# Reshaping an Acidic Helix Against a Basic Patch on Lysozyme

The target is a lysozyme from Oxalobacteraceae, a member of an enzyme family known for cutting bacterial cell walls. The surface covered by the binder is strongly basic. K130, R134 and R138 lie on target helices, as does R156, while R152 lies on a strand and R151 is close by in sequence. Among these charges are less polar spots: Y141 on a strand, I140 in a loop and I159 on a helix.

Target sequence: MSQNSFKTQADNSEMKMSASAKTRMRQRESAQYRYYDDGGRGLGNCTWGIGTLAHRGPCTAEELARPVSATQVEITFSAKLAEAERTVRKRVSKQVLTQDQFDALVSFTFNAGPRGAESALAYADKGDFKATARAISRTIYMTVQTRKGARRVVARGLIPRRAEESGPFRFPDQ

The binder is a minibinder of 65 residues. Its helix 4 carries a run of acidic side chains across the basic patch, with F55, A48 and A51 between them. Helix 1 and the loop after it add L14 and F18, which both pack on the target's I159, and E12, whose backbone hydrogen-bonds to the target's R156.

Starting sequence: MTEEELRALMHEVLGEGFRLSDESIAAFKDYLEKKGLTLEDLDDMDEADIADLFFDALDEYEDAR

A model of the two together, with the target as the first chain:
Amino acid sequence: MSQNSFKTQADNSEMKMSASAKTRMRQRESAQYRYYDDGGRGLGNCTWGIGTLAHRGPCTAEELARPVSATQVEITFSAKLAEAERTVRKRVSKQVLTQDQFDALVSFTFNAGPRGAESALAYADKGDFKATARAISRTIYMTVQTRKGARRVVARGLIPRRAEESGPFRFPDQ
Amino acid sequence: MTEEELRALMHEVLGEGFRLSDESIAAFKDYLEKKGLTLEDLDDMDEADIADLFFDALDEYEDAR
Repeated sequence: MSQNSFKTQADNSEMKMSASAKTRMRQRESAQYRYYDDGGRGLGNCTWGIGTLAHRGPCTAEELARPVSATQVEITFSAKLAEAERTVRKRVSKQVLTQDQFDALVSFTFNAGPRGAESALAYADKGDFKATARAISRTIYMTVQTRKGARRVVARGLIPRRAEESGPFRFPDQ
Repeated sequence: MTEEELRALMHEVLGEGFRLSDESIAAFKDYLEKKGLTLEDLDDMDEADIADLFFDALDEYEDAR
């Protein structure tokens, strides 16, 4: 007697982010063709392109003058996207995901990184979608370097993004 | 402490655009009172820790329903 579980398992293992979700993510990531301080002038971390960390702490004057090409930004985006896709497929192997759920986890992993996404991916793998949504919704902090060391602050700009990314797990029938 | 004070605090922490239902604020107030935490205690905390407390309260409330 044949079992259909093989088709379900293979569906996750070959999933890719939808074209529409990629388009929204490119727009959200707002490419910068320069280096910049992600907390504002002289604040936060030296960043370039689509939020690519150069190093912690503000950019040097040389970095701020350094050009960044559109080709390099797209290469970096595509590589980071592929890495996030692989992470989600690898870590969510026991629970079938809808396309919307997969897209949400890829978007989340792309932004939070594999360590930042670890809890949400583990909950998703168990089919605990309530815990998945909660873990995503709480990932709204950023680390800022101060004279007293690293501090964790609320990154208010992440809140609407996390609401979008948690939605497919709060409302799975929609 | 009052629900109005907590609403003002959470708007400061999460932003004015974040929708805070009366139900969520009431749940947060009850949670803080159960833990013996005052507004003065919250004023000594980082925003991230206040946000974590708020979400802990909501999770407990939801799980108890």

Every structure and every binding outcome below is computed, not measured, and could be wrong. Each design is compared with the parent sequence, meaning the best design so far. The starting sequence is the first parent.

## A to I at position 48, with D to N at position 56

This design substitutes two residues on helix 4. Against the parent sequence, it is predicted to be far worse, and the parent stays. In the parent, A48 packs on the target's Y141 and R152, while D56 forms a salt bridge with R138. With I48 and N56, the model finds no placement it can trust, so the new contacts cannot be read. Asparagine has no charge to keep the salt bridge, which may contribute, but the two substitutions cannot be separated here.

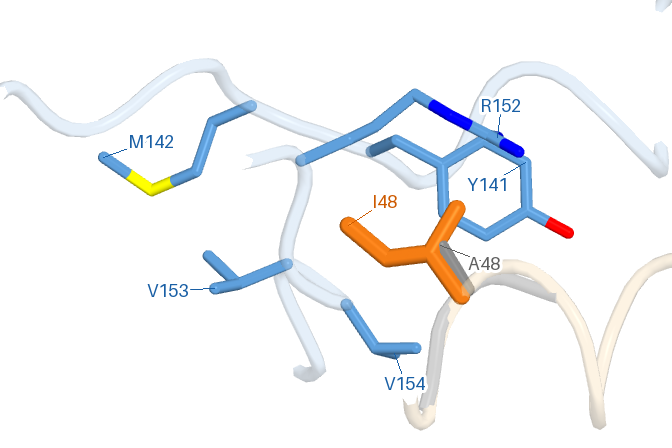
A48I in close-up, laid onto the earlier design's pose, with the old side chain in gray, the new one in orange and target residues including Y141 and R152 in blue. Dashes in these pictures mark polar contacts in a single prediction; a bond that most other predictions lack is treated as absent in the text.

## D to E at position 59

Position 59 lies toward the end of helix 4, and this substitution lengthens its acidic side chain. The interaction between the target and the E59 variant is predicted to benefit, so E59 is carried forward. D59 packs on the target's R134 and forms salt bridges with R134 and R138. E59 keeps the packing and the salt bridge with R138, but not the one with R134. Nearby, D52 gains a salt bridge with R138 and backbone hydrogen bonds to R138 and Y141, while F55 loses its backbone hydrogen bond to R138. The extra reach of glutamate may suit this site better, with the gains at D52 offsetting what is lost.

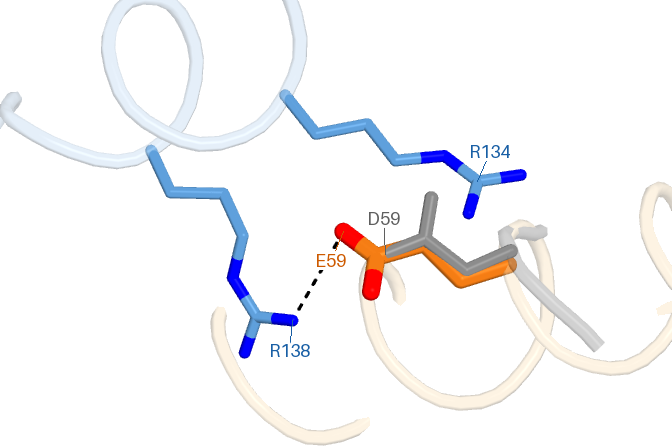
D59E in close-up, with the target's R134 and R138.

## F to V at position 55

F55 sits in the middle of the helix 4 contact surface. Versus the parent sequence, the V55 variant is predicted to bind far worse, and F55 is retained. The phenylalanine packs on the target's R138 and I140. With valine, the modelled complex has no reliable arrangement from which to read replacement contacts. Valine is smaller and not aromatic, so it probably fills this spot less well.

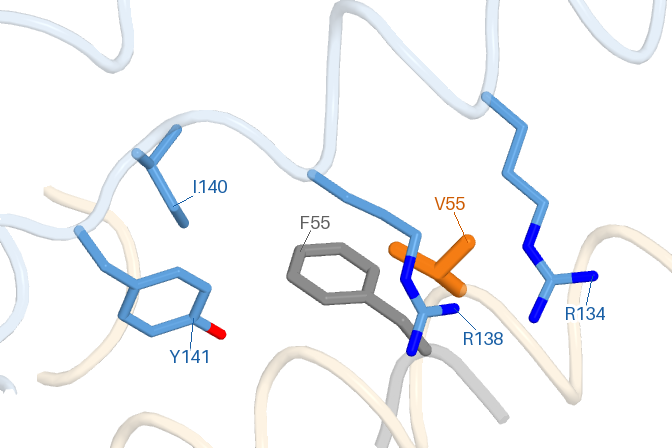
F55V in close-up, with the target's R134, R138, I140 and Y141.

## D to E at position 46

Position 46 is in the loop just before helix 4. Against the parent sequence, the E46 design is predicted to be better, and it becomes the new parent. D46 forms a salt bridge with the target's R151, and E46 forms the same one. The substitution preserves the charge and adds length, which may make the salt bridge easier to hold, although the contacts themselves show no difference that would explain the gain.

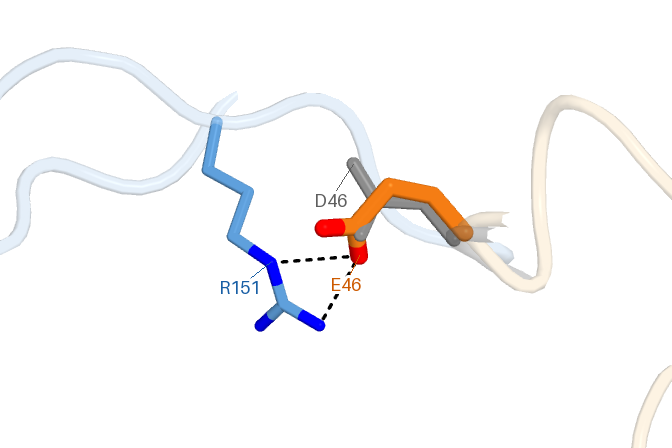
D46E in close-up, with the target's R151.

## E to D at position 47, with F to W at position 55

Both substitutions are on helix 4: one shortens an acid, and the other enlarges an aromatic residue. The interaction between the target and this double variant is predicted to suffer greatly, so neither change is kept. In the parent, E47 forms a salt bridge with the target's R156, and F55 packs on R138 and I140. The model does not settle on a dependable pose for D47 and W55. Tryptophan is bulkier than phenylalanine and may not fit in the same space, but the shorter acid at position 47 could equally be involved.

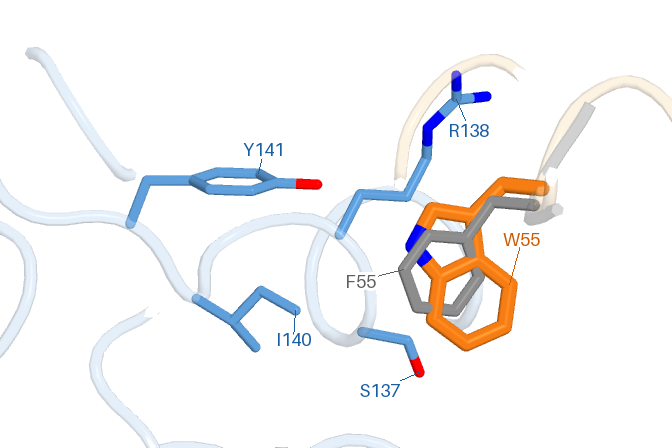
F55W in close-up, with the target's S137, R138, I140 and Y141.

## V to R at position 13, with D to H at position 52

This design changes helix 1 and helix 4 together. Versus the parent sequence, it is predicted to bind far worse, and the parent is unchanged. V13 contributes a backbone hydrogen bond to the target's R156. D52 does much more: it forms salt bridges with R138 and R152, hydrogen-bonds to Y141 through its side chain, packs on that tyrosine, and makes backbone hydrogen bonds to R138 and Y141. Once R13 and H52 are in place, no believable binding pose emerges. The pair adds a positive charge and removes a negative one opposite a basic surface, a likely source of trouble, though the share of each is unknown.

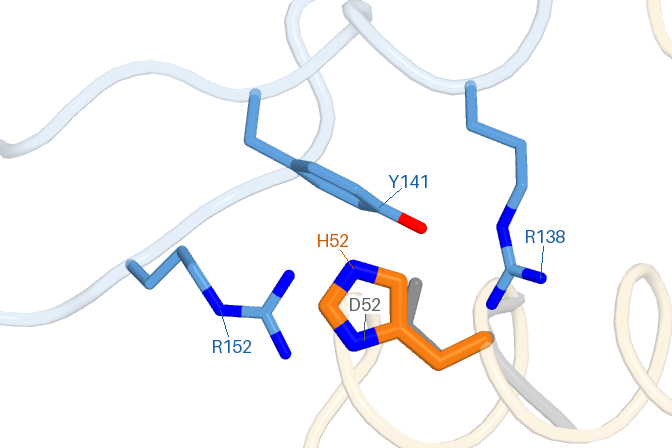
D52H in close-up, laid onto the earlier design's pose, with the target's R138, Y141 and R152.

## G to S at position 17

G17 is in the loop after helix 1, next to F18. Against the parent sequence, the S17 design is predicted to be equivalent, so the parent is kept. Neither glycine nor serine makes a lasting contact with the target. A small polar side chain that finds no partner would be expected to change little.

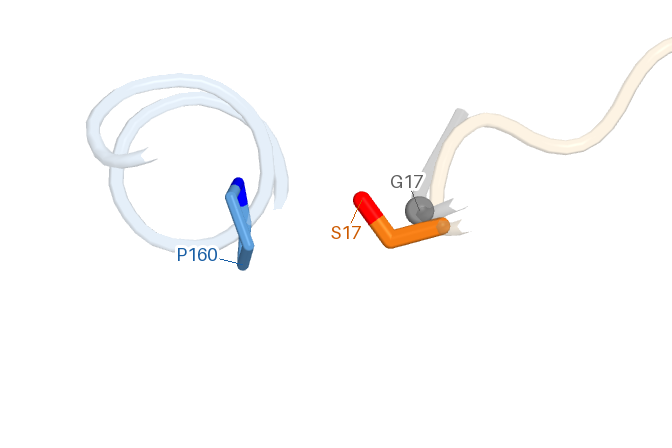
G17S in close-up, with the target's P160.

## A to E at position 8

Position 8 is on helix 1, and the substitution introduces another acid. The interaction between the target and the E8 variant is predicted to be essentially unaffected, and A8 stays. Alanine has no persistent contact with the target here, and glutamate does not gain one. Negative charge suits this target in general, but it probably needs a basic residue within reach to be useful.

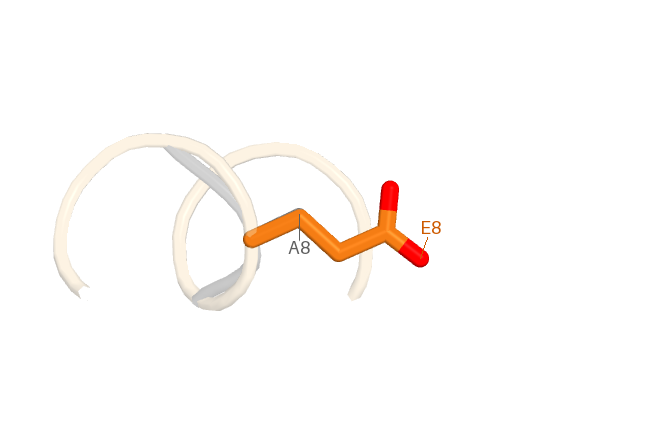
A8E in close-up, at a position with no target residue close enough to be drawn.

## E to K at position 59

This substitution returns to position 59, where glutamate is now the parent residue, and reverses its charge. Versus the parent sequence, the K59 variant is predicted to bind far worse, so E59 remains. The glutamate packs on the target's R134 and forms a salt bridge with R138. Lysine still packs on R134, but the salt bridge is gone, as is the backbone hydrogen bond from D52 to R138. F55 gains packing on S137, evidently too little to compensate. The likely reason is charge: a positive side chain is repelled by neighboring arginines.

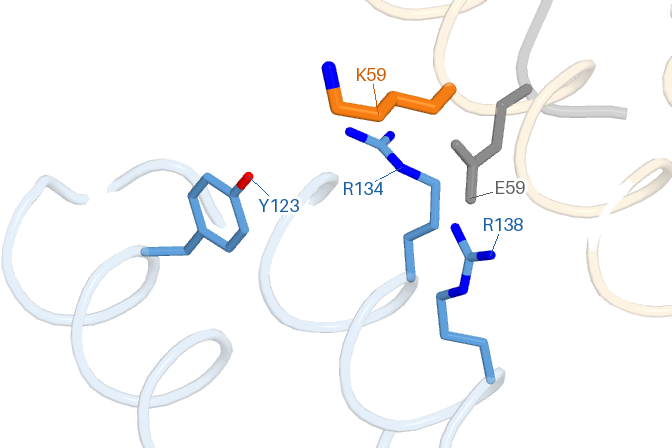
E59K in close-up, with the target's Y123, R134 and R138.

## D to Y at position 56, with E to W at position 59

Here two neighboring acids on helix 4 give way to large aromatic residues. Against the parent sequence, this design is predicted to be far worse, and both acids are retained. D56 and E59 each form a salt bridge with the target's R138, and E59 also packs on R134. For Y56 and W59, the model offers no pose firm enough to interpret. Neither replacement carries the negative charge that pairs with R138, which probably matters, but the result belongs to the pair.

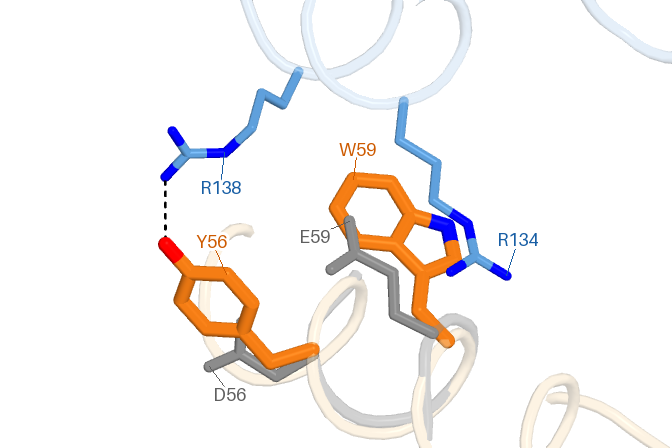
E59W and D56Y in close-up, with the target's R134 and R138.

## E to I at position 62

E62 is near the end of helix 4, and this substitution swaps its charge for a greasy side chain. The interaction between the target and the I62 variant is predicted to suffer severely, so E62 is kept. Glutamate forms a salt bridge with the target's R134. Isoleucine leaves the complex without a credible modelled pose. An uncharged side chain cannot replace that salt bridge, which is the simplest explanation for the loss.

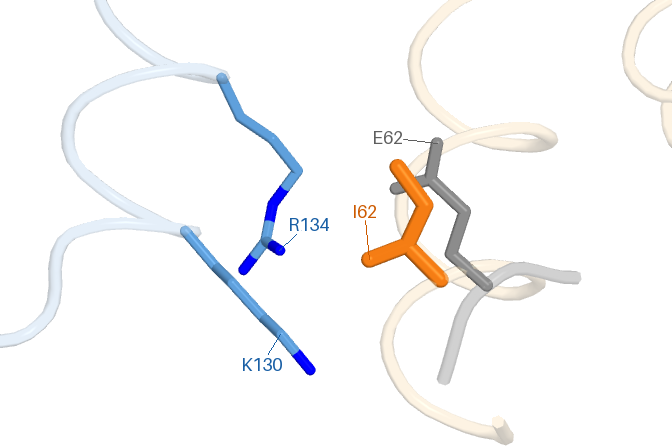
E62I in close-up, with the target's K130 and R134.

## E to K at position 12

E12 is on helix 1, and the substitution reverses its charge. Versus the parent sequence, the K12 variant is predicted to bind equally well, and the parent does not change. Before and after, residue 12 makes a backbone hydrogen bond to the target's R156. Because the contact comes from the backbone rather than the side chain, it can plausibly survive even a change of charge.

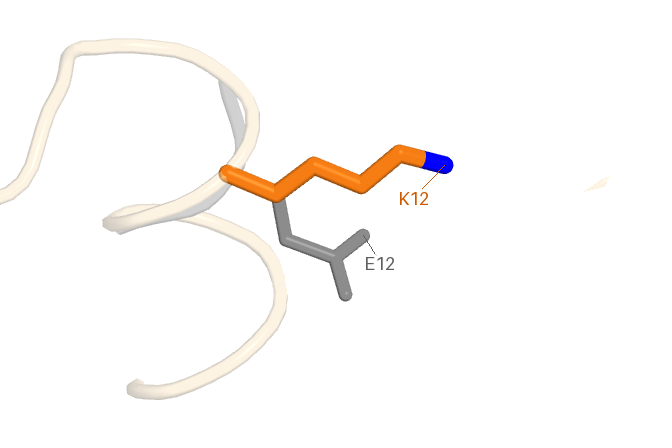
E12K in close-up, where no target residue is close enough to be drawn.

## L to A at position 14

L14 is also on helix 1, and this substitution trims its side chain. Against the parent sequence, the A14 design is predicted to be equivalent, so L14 stays in the parent. Leucine packs on the target's I159, whereas alanine has no stable contact. The binder also shifts in the model. F18 loses its packing on I159, and E12 and V13 lose their backbone hydrogen bonds to R156. In exchange, E12 packs on R156 and forms a salt bridge with it, and E47 packs on V154. The new contacts may roughly balance the lost ones.

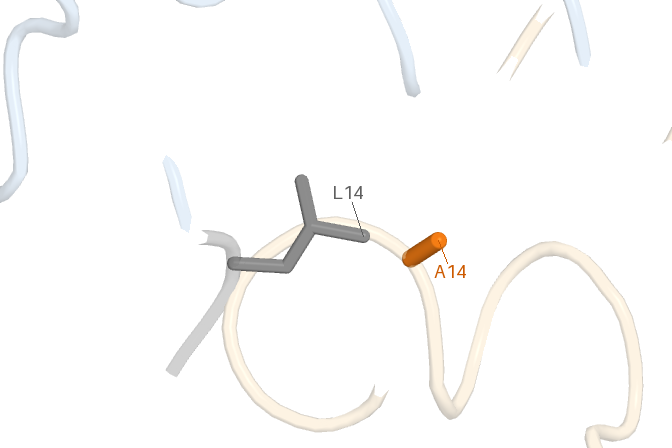
L14A in close-up, with the old binder laid onto the new pose and no target residue close enough to be drawn.

## E to S at position 59

Position 59 now receives a short, polar, uncharged side chain. The interaction between the target and the S59 variant is predicted to suffer, and E59 is retained. Serine still packs on the target's R134 and adds a hydrogen bond to it. What disappears is the salt bridge with R138, together with the backbone hydrogen bond from D52 to R138. The hydrogen bond probably does not make up for the missing negative charge.

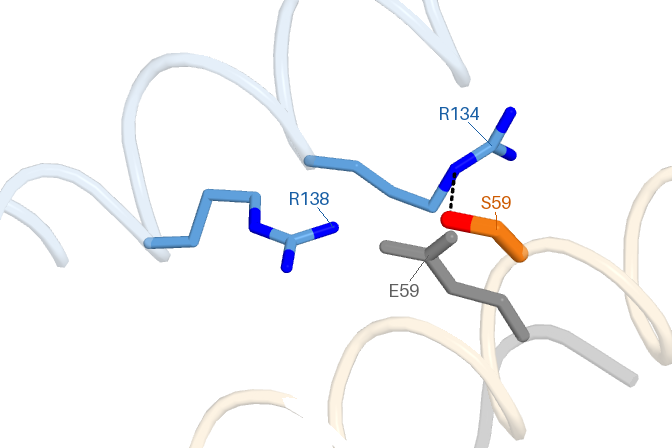
E59S in close-up, with the target's R134 and R138.

## E to Y at position 47

E47 is near the start of helix 4, and the substitution replaces its acid with an aromatic residue. Versus the parent sequence, the Y47 variant is predicted to bind worse, so E47 stays. Glutamate forms a salt bridge with the target's R156. Tyrosine makes only slight contact with V154 and R156, and the backbone hydrogen bond from D52 to R138 is lost as well. Tyrosine is normally uncharged and cannot stand in for the acid, a probable cause of the decline.

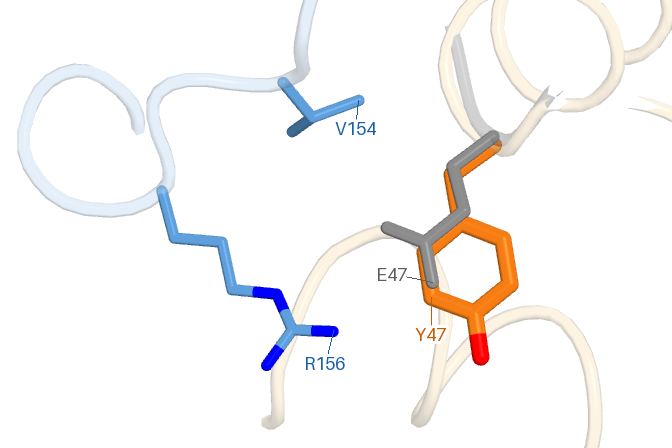
E47Y in close-up, with the target's V154 and R156.

## A to M at position 48, with D to W at position 63

This design enlarges a small residue near the start of helix 4 and replaces an acid near its end. Against the parent sequence, it is predicted to be far worse, and neither substitution is adopted. A48 packs on the target's Y141 and R152, while D63 forms a salt bridge with R134. With M48 and W63, the modelled interface is too uncertain to describe. Tryptophan cannot supply the lost charge, and methionine may be too large where alanine fits, but nothing here separates the two effects.

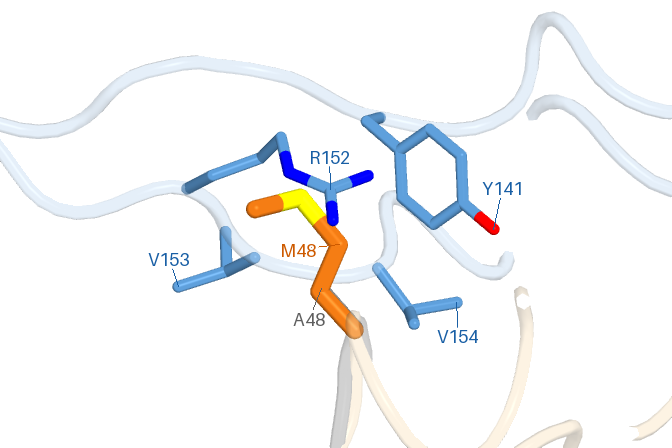
A48M in close-up, laid onto the earlier design's pose, with the target's Y141, R152, V153 and V154.

## M to I at position 10, with F to W at position 54

Position 10 is on helix 1 and position 54 on helix 4. The interaction between the target and this double variant is predicted to benefit, and both substitutions are carried forward. None of the residues involved, old or new, has a steady contact with the target. The one recorded difference is a loss: D52 no longer packs on Y141. The contacts therefore do not explain the gain, and it cannot be assigned to either substitution.

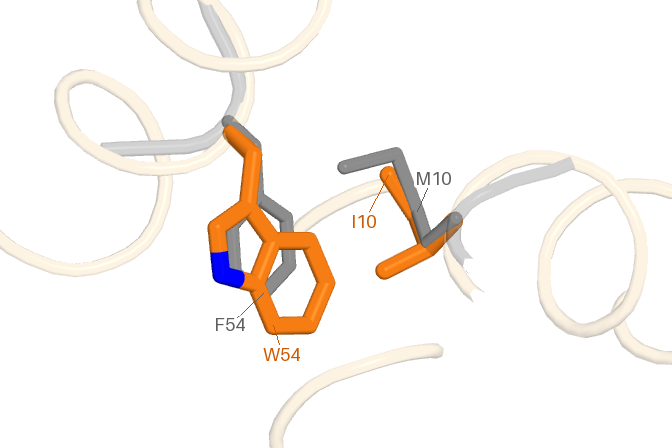
M10I and F54W in close-up, at positions with no target residue close enough to be drawn.

## The final design

The best design carries M10I, D46E, F54W and D59E, and it is predicted to bind far better than the starting sequence.

Final sequence: MTEEELRALIHEVLGEGFRLSDESIAAFKDYLEKKGLTLEDLDDMEEADIADLWFDALEEYEDAR

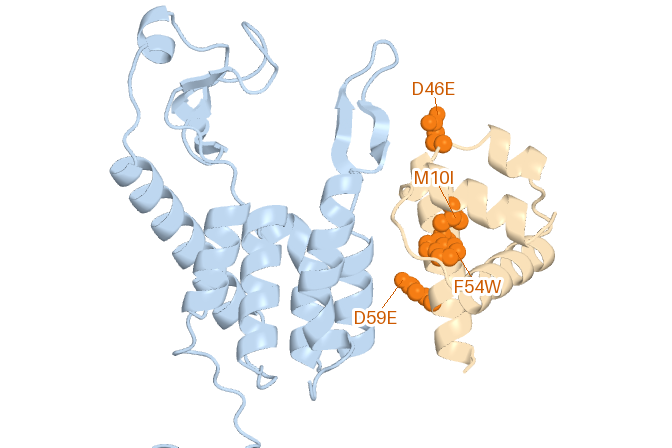
The whole final complex, with the target in pale blue, the binder in pale orange and the side chains that differ from the start shown as orange spheres.

## What this target wants from a binder

The predictions favor a helix that presents acids to the basic patch. In the final model, E47 pairs with the target's R156, D49 with R152, D52 with R138 and R152, D56 and E59 with R138, E62 with R134, and D63 with K130 and R134. The clearest support comes from substitutions made alone: losing the acid at position 47, 59 or 62 is predicted to hurt. Positions 52, 56 and 63 point the same way, but they were changed only alongside other residues. D49 was never tested.

The length of the acid matters too. Glutamate is favored over aspartate at positions 46 and 59, though the final model no longer shows a steady contact between E46 and R151.

Between the acids, position 55 calls for phenylalanine, which packs on R138 and I140. Valine alone is predicted to be far worse, and tryptophan failed only in company with another change. Position 48 seems to want a small side chain against Y141 and R152, a tentative lesson because both larger residues were tried in pairs. A51 packs on Y141 but was not varied.

Helix 1 and its loop look more forgiving. Positions 8, 12, 14 and 17 each accept the one substitution tried, with little predicted change. Positions 10 and 54 show that a predicted gain can come from residues without steady target contacts, for reasons the model leaves open.

What the predictions advise against is placing positive or uncharged side chains where an acid meets an arginine, and altering the phenylalanine at position 55.